The target was bacterial hypoxanthine phosphoribosyltransferase.

Target sequence: MPELIPVLNKNDINNMVSRVAREISSDYQDHELILIGILKGAFVFLSDLMRHLSIPVKLDFIRVCSYGSGVSSSGNIRLVKEIEMDVNNKDVLLVEDIVDTGLTLSYLIDYLRTFNPKTVKICALIDKHERRNENIKIDYACHKTTEGFLVGYGLDYNENYRNLAGIYHLKL

Starting minibinder sequence: NLEEESKRNAKILKEVLKAFRSGKLSDEEYRDFFQEFLPIYMKYIRGGAENFTEEMKADIEELLELIRARKRRKQ

All structures and effects on binding were computed rather than measured, and may be mistaken.

## Design 1: position 68

Changing binder arginine 68 to asparagine, in helix 3, was strongly disfavored by the calculation. The arginine had hydrogen-bonded to the backbone of target Thr114, whereas the variant could not be placed reliably on the target. Asparagine may have been too short to reach this surface. The starting design remained the running best.

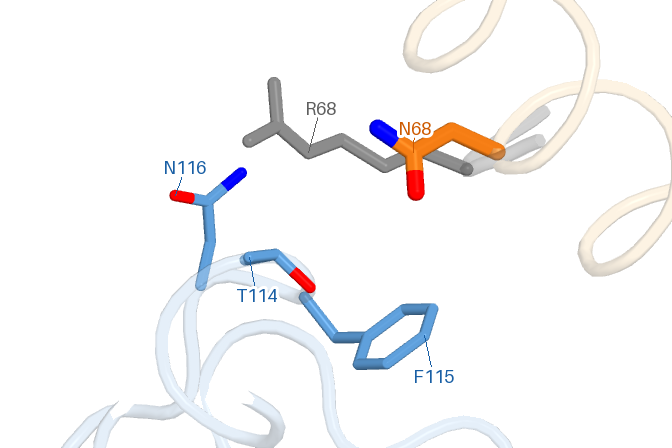
Arginine 68 to asparagine near target Thr114, Phe115 and Asn116, with the old side chain in gray, the new one in orange and target residues in blue. The close-ups each come from a single predicted structure, whose polar contacts are dashed; only those that persist from model to model count as bonds in the text.

## Design 2: position 67

The calculation was indifferent to isoleucine 67 to alanine, in binder helix 3, and the change was not kept. Isoleucine had rested against target Phe115, which alanine only grazed, so this hydrophobic contact appeared to contribute little.

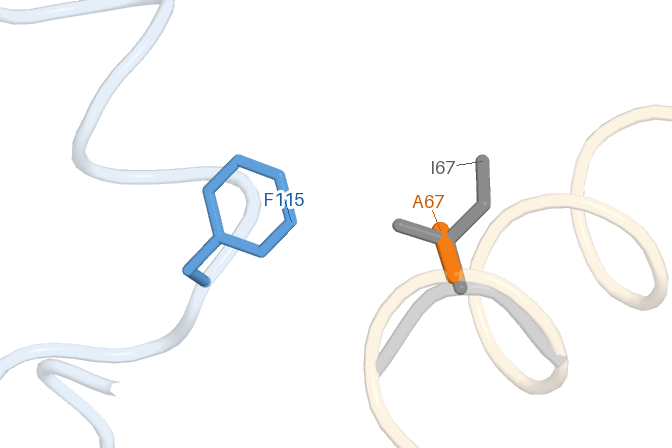
Isoleucine 67 to alanine beside target Phe115.

## Design 3: position 46

Arginine 46 to threonine, in the loop after binder helix 2, was heavily disfavored and was discarded. Arginine had formed a salt bridge with target Asp110, lain against Tyr107 and hydrogen-bonded to the Ser106 backbone. No dependable binding mode emerged with threonine, which probably lacked the reach and charge to replace these contacts.

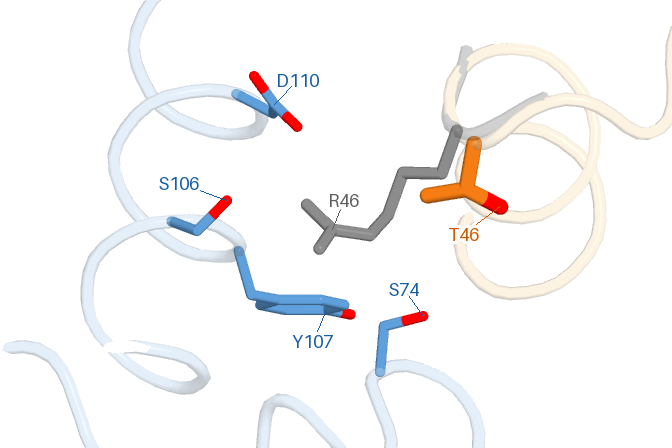
Arginine 46 to threonine, laid onto the earlier pose, with target Ser106, Tyr107 and Asp110.

## Design 4: positions 46 and 68

Together, binder arginine 46 to lysine and arginine 68 to phenylalanine were disfavored by a wide margin, and neither was kept. The arginines had engaged target Asp110 and Thr114, respectively, and without them the binder's placement was uncertain. Lysine preserves the charge with fewer hydrogen-bond donors, and the phenyl ring offers neither, but the two effects could not be separated.

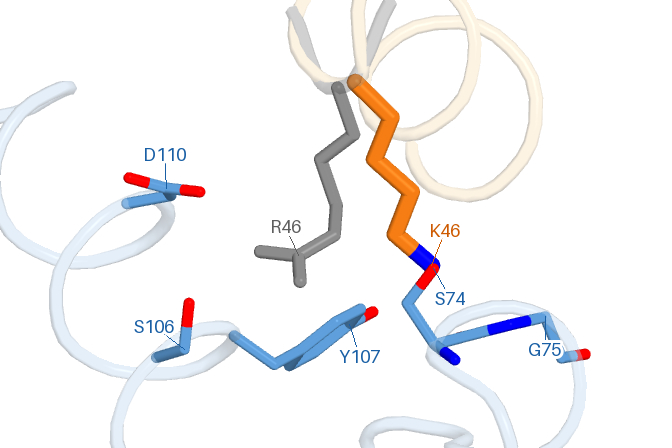
Arginine 46 to lysine, superimposed on the earlier pose, with target Ser106, Tyr107 and Asp110.

## Design 5: positions 35 and 71

Glutamine 35 to lysine in binder helix 2 was paired with lysine 71 to asparagine in helix 3, and the calculation strongly disfavored the result. Gln35 had only brushed target Leu79 and Val80, while Lys71 had contacted target Phe115 and hydrogen-bonded to the Ile83 backbone. The variant had no convincing orientation on the target. Either change could have been responsible, and both were dropped.

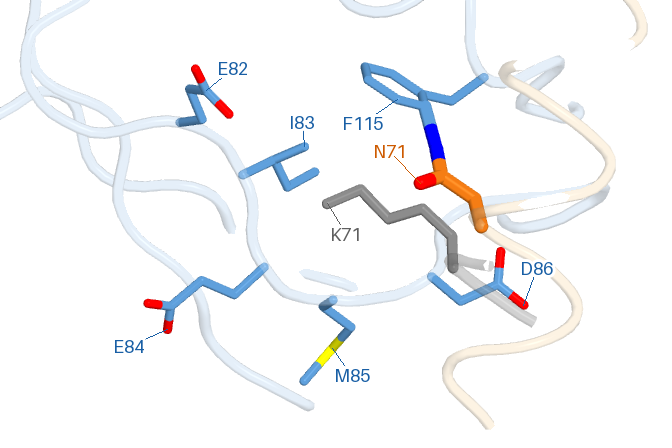
Lysine 71 to asparagine with target Glu82 through Asp86 and Phe115.

## Design 6: position 30

Tyrosine 30 to glutamine, in binder helix 2, made no appreciable difference and was not adopted. The tyrosine had made only glancing contact with target Glu82, and glutamine found no consistent partner, suggesting that there had been little to lose.

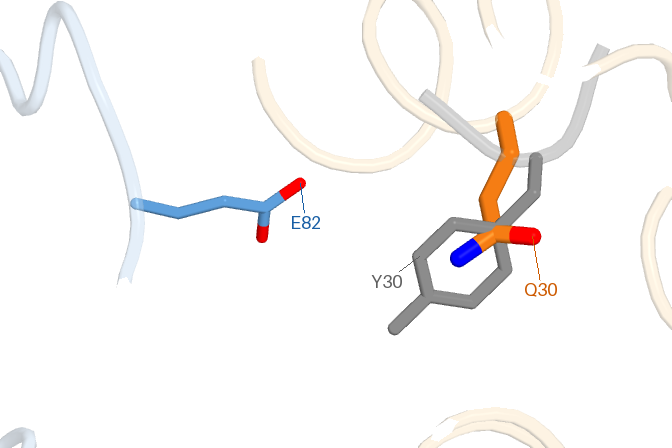
Tyrosine 30 to glutamine near target Glu82.

## Design 7: positions 35 and 75

Glutamine 35 to asparagine in helix 2 and glutamine 75 to asparagine at the binder's C terminus were, in combination, strongly favored by the calculation. This design became the running best.

Where Gln35 had scarcely met the target, Asn35 lay against strand residues Arg78 and Leu79 and hydrogen-bonded to the Leu79 backbone. Gln75 had simply rested on target Asp86, but Asn75 contacted both Met85 and Asp86 and hydrogen-bonded to the backbones of Glu84 and Asp86. Elsewhere, binder Asp32 gained a salt bridge with target Arg78, and binder Arg31 settled against target Val80. Binder Phe34 exchanged target Glu82 for Leu79, while binder Tyr41 lost its hydrogen bond to target Thr114.

The amides, each shorter by one methylene, may have fitted the exposed target backbone better, although neither change could be credited alone.

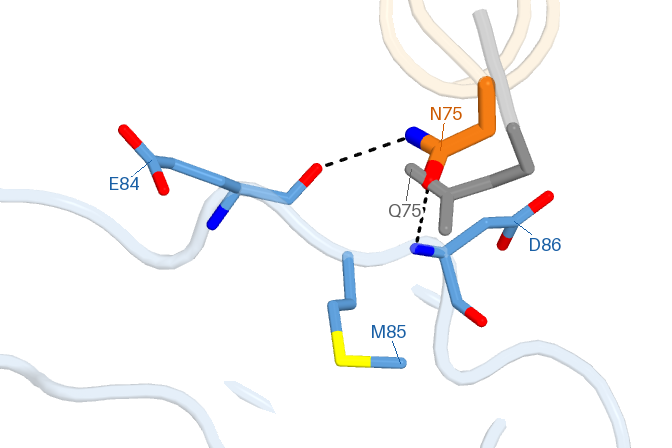
Glutamine 75 to asparagine with target Glu84, Met85 and Asp86.

## Design 8: position 67

Binder isoleucine 67 to arginine was sharply disfavored relative to the new running best and was set aside. The isoleucine had contacted target Phe115, but with arginine no trustworthy complex was predicted. Since alanine had been tolerated earlier, the likelier cause was the added bulk and charge beside an aromatic ring, rather than the loss of isoleucine.

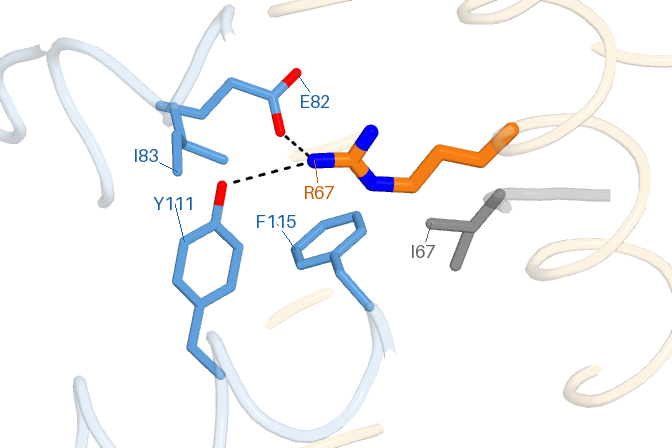
Isoleucine 67 to arginine among target Glu82, Ile83, Tyr111 and Phe115.

## Design 9: position 31

Arginine 31 to leucine, in binder helix 2, was favored and carried forward. Arginine had contacted target Val80, hydrogen-bonded to its backbone and formed a salt bridge with Glu82. Leucine instead nestled against both Leu79 and Val80, and binder Arg70 took up a salt bridge with Glu82. Binder Phe34 also gained contact with target Thr114, though binder Leu38 and Met42 lost contact with target Leu79 and Tyr111, respectively. A nonpolar side chain seemed the better match for this hydrophobic stretch of strand.

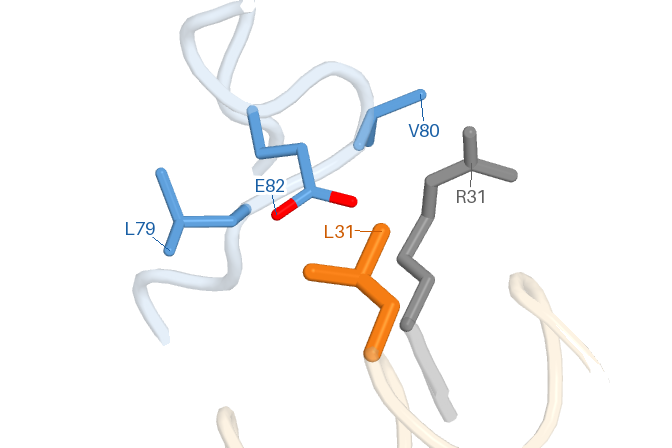
Arginine 31 to leucine with target Leu79, Val80 and Glu82.

## Design 10: position 64

Leucine 64 to phenylalanine, in binder helix 3, was disfavored, so leucine stayed. Both side chains lay against target Thr114, but the surroundings shifted. Binder Phe34, Leu38 and Arg70 lost their respective contacts with target Thr114, Tyr111 and Glu82, while binder Tyr41, Met42 and Tyr30 gained interactions with those same residues. The larger ring may have nudged the binder into a poorer fit.

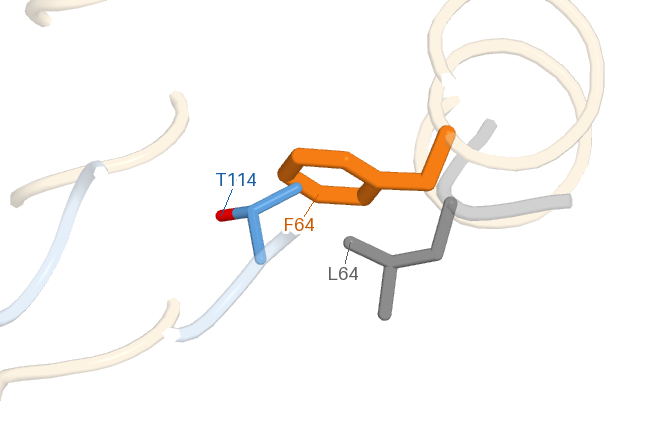
Leucine 64 to phenylalanine beside target Thr114.

## Design 11: position 42

With methionine 42 changed to arginine in binder helix 2, the calculation strongly favored the design, and it became the running best. Arginine retained methionine's contacts with target Tyr107 and Asp110, adding a salt bridge to Asp110 and a hydrogen bond to Ser106. Binder Lys71 also gained a salt bridge with target Glu82. Arginine's aliphatic stem probably stood in for methionine, while its charged tip complemented the acidic site on the target helix.

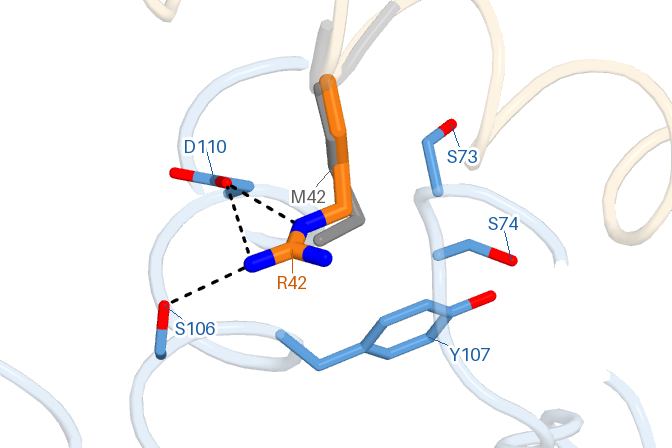
Methionine 42 to arginine with target Ser106, Tyr107 and Asp110.

## Design 12: position 72

Arginine 72 to methionine, in binder helix 3, was neither favored nor disfavored and was not retained. Both residues merely skimmed target Asp86, so the positive charge appeared to matter little here.

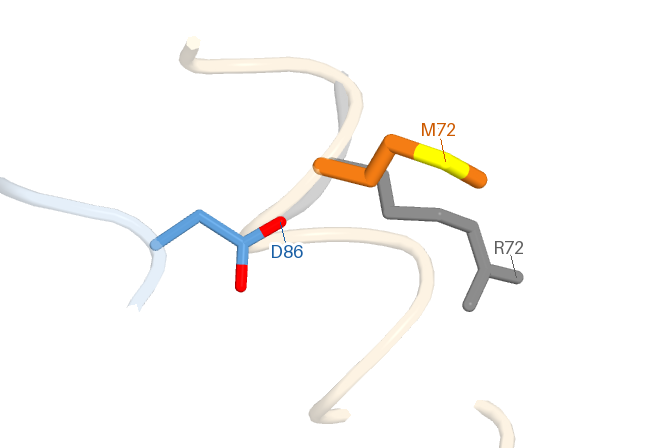
Arginine 72 to methionine near target Asp86.

## Design 13: position 64

Binder leucine 64 to isoleucine came out level with the running best, which stood. Isoleucine maintained the contact with target Thr114, although binder Lys71 lost its interactions with target Glu82 and Met85. An isomer of leucine was presumably easier to accommodate than phenylalanine had been.

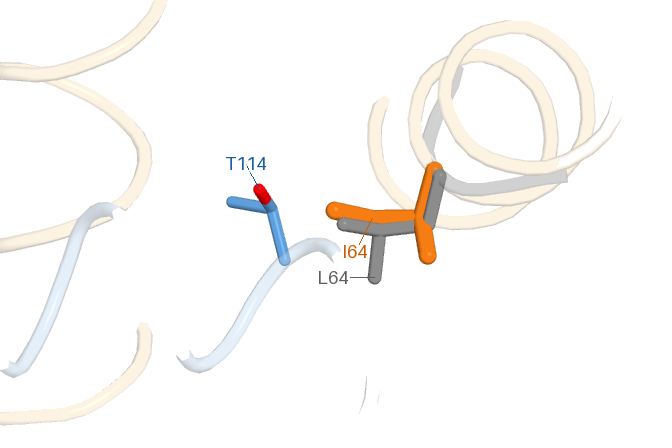
Leucine 64 to isoleucine beside target Thr114.

## Design 14: position 43

Lysine 43 to glutamate, in binder helix 2, left the prediction essentially unchanged and was not kept. Neither residue made a lasting contact with the target, which probably explained why reversing the charge was tolerated.

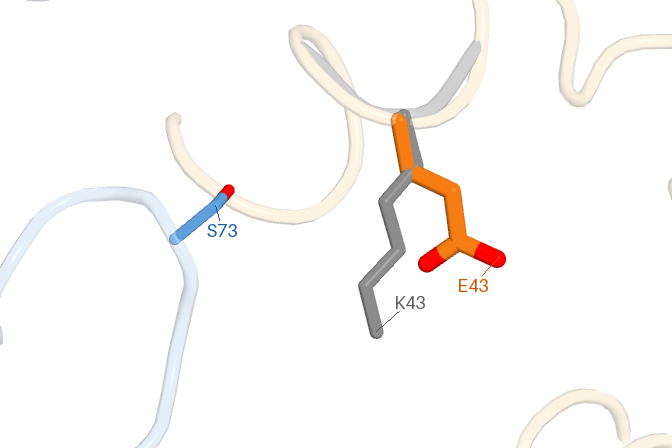
Lysine 43 to glutamate with target Ser73.

## Design 15: position 43

Binder lysine 43 to glutamine was likewise neutral in the calculation, and lysine was retained. The uncharged amide also lacked a stable partner on the target, consistent with a position outside the interface.

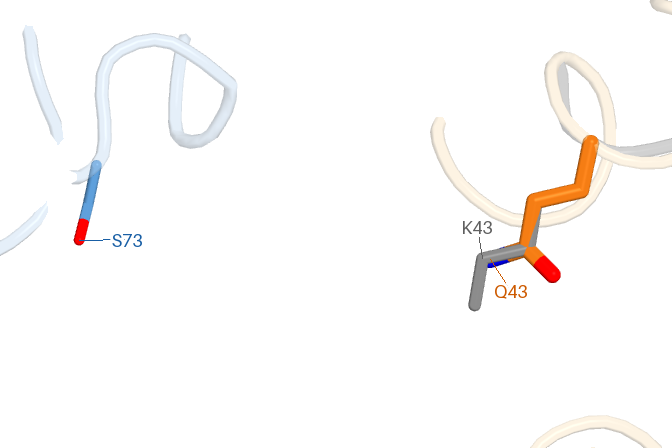
Lysine 43 to glutamine with target Ser73.

## Design 16: position 31

Changing binder leucine 31 to glutamate was strongly disfavored, and the running best was unchanged. Leucine's packing against target Leu79 and Val80 gave way to marginal contact with Arg78 and Leu79. Binder Arg70 and Lys71 both lost their salt bridges to target Glu82, and Lys71 also parted from target Met85. A carboxylate probably suited the hydrophobic patch poorly and, unlike the original arginine, could not pair with Glu82.

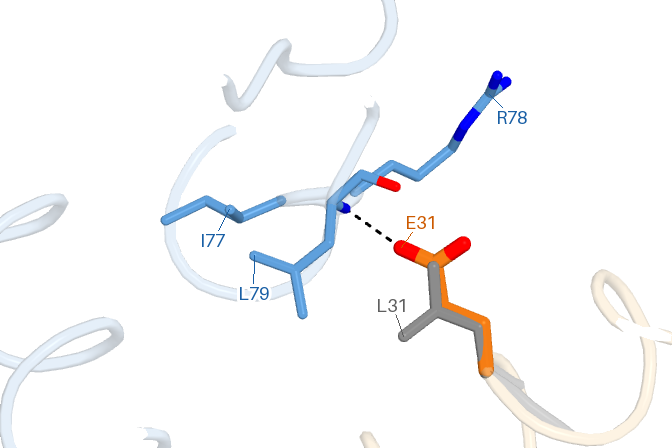
Leucine 31 to glutamate, with the old binder laid onto the new pose, near target Ile77, Arg78 and Leu79.

## Design 17: position 35

Binder asparagine 35 to aspartate was disfavored by the calculation and was dropped. Aspartate formed a salt bridge with target Arg78 but gave up both the packing and the backbone hydrogen bond with Leu79. Binder Leu31 moved from target Val80 to Glu82, binder Lys71 lost its salt bridge to Glu82, and binder Asp27 came close to that like-charged residue. The new ion pair apparently did not compensate, perhaps because aspartate lacks the amide's hydrogen-bond donor.

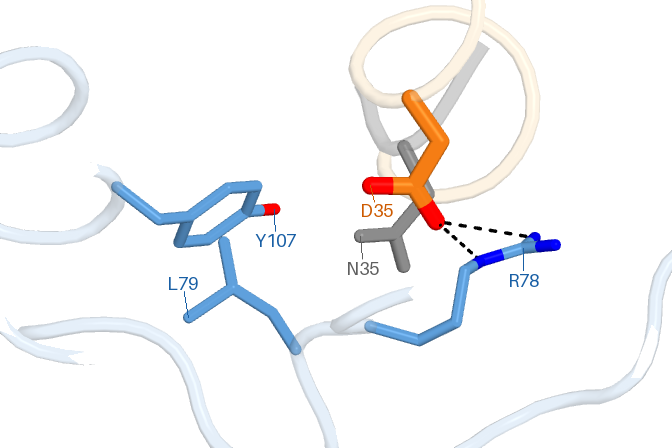
Asparagine 35 to aspartate with target Arg78, Leu79 and Tyr107.

## Design 18: position 68

For binder arginine 68 to methionine, the calculation showed no clear preference, and arginine was kept. Hydrogen bonds to the backbones of target Arg113 and Thr114 were replaced by packing against Asn88 and Phe115, while binder Lys71 lost its interactions with target Glu82 and Met85. A long, flexible side chain may have compensated in a way that asparagine could not, although asparagine had been tested in the starting design, which might have been less tolerant.

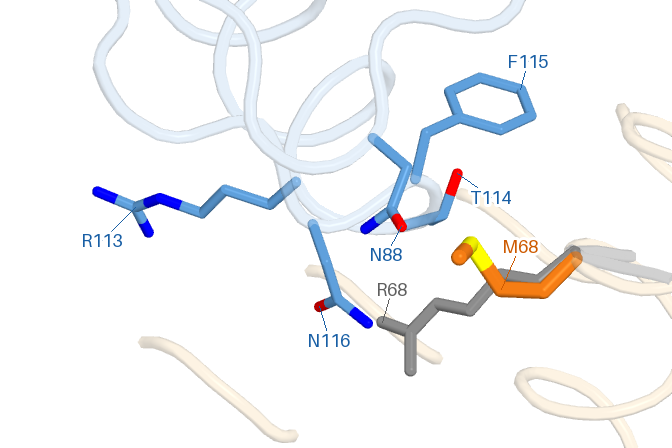
Arginine 68 to methionine with target Asn88, Arg113, Thr114 and Phe115.

## What the predictions favored

Design 11 was the best overall and was strongly favored over the start, with a confidently predicted interface. It carried arginine 31 to leucine, glutamine 35 to asparagine, methionine 42 to arginine and glutamine 75 to asparagine.

Final sequence: NLEEESKRNAKILKEVLKAFRSGKLSDEEYLDFFNEFLPIYRKYIRGGAENFTEEMKADIEELLELIRARKRRKN

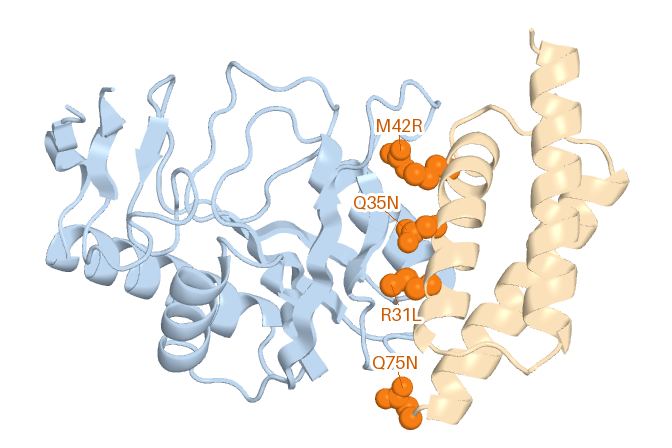
The whole final complex, with the target in pale blue, the binder in pale orange and the side chains that differ from the start as orange spheres.

Along the target strand from Arg78 to Val80, the predictions favored a hydrophobic residue at binder position 31 and a short, neutral amide at 35. The latter arrived together with asparagine at 75, which hydrogen-bonded to the backbone of the target's Glu84 to Asp86 loop. Facing target Ser106 and Asp110, they favored long, positively charged hydrogen-bond donors, namely arginine at binder positions 42 and 46.

Between these sites, binder Phe34, Leu38, Tyr41 and Ile45 supplied packing, while binder Asp32 paired with target Arg78 and binder Arg70 and Lys71 with target Glu82. None of these was changed on its own. Near target Thr114 and Phe115, the calculation accepted a medium-sized aliphatic residue at binder position 64 and a long side chain, arginine or methionine, at 68. Positions 30, 43 and 72 tolerated the changes tried, as did 67 with alanine.

The predictions argued against negative charge at binder positions 31 and 35, short polar replacements at 46 and 68, a bulky ring at 64 and arginine at 67.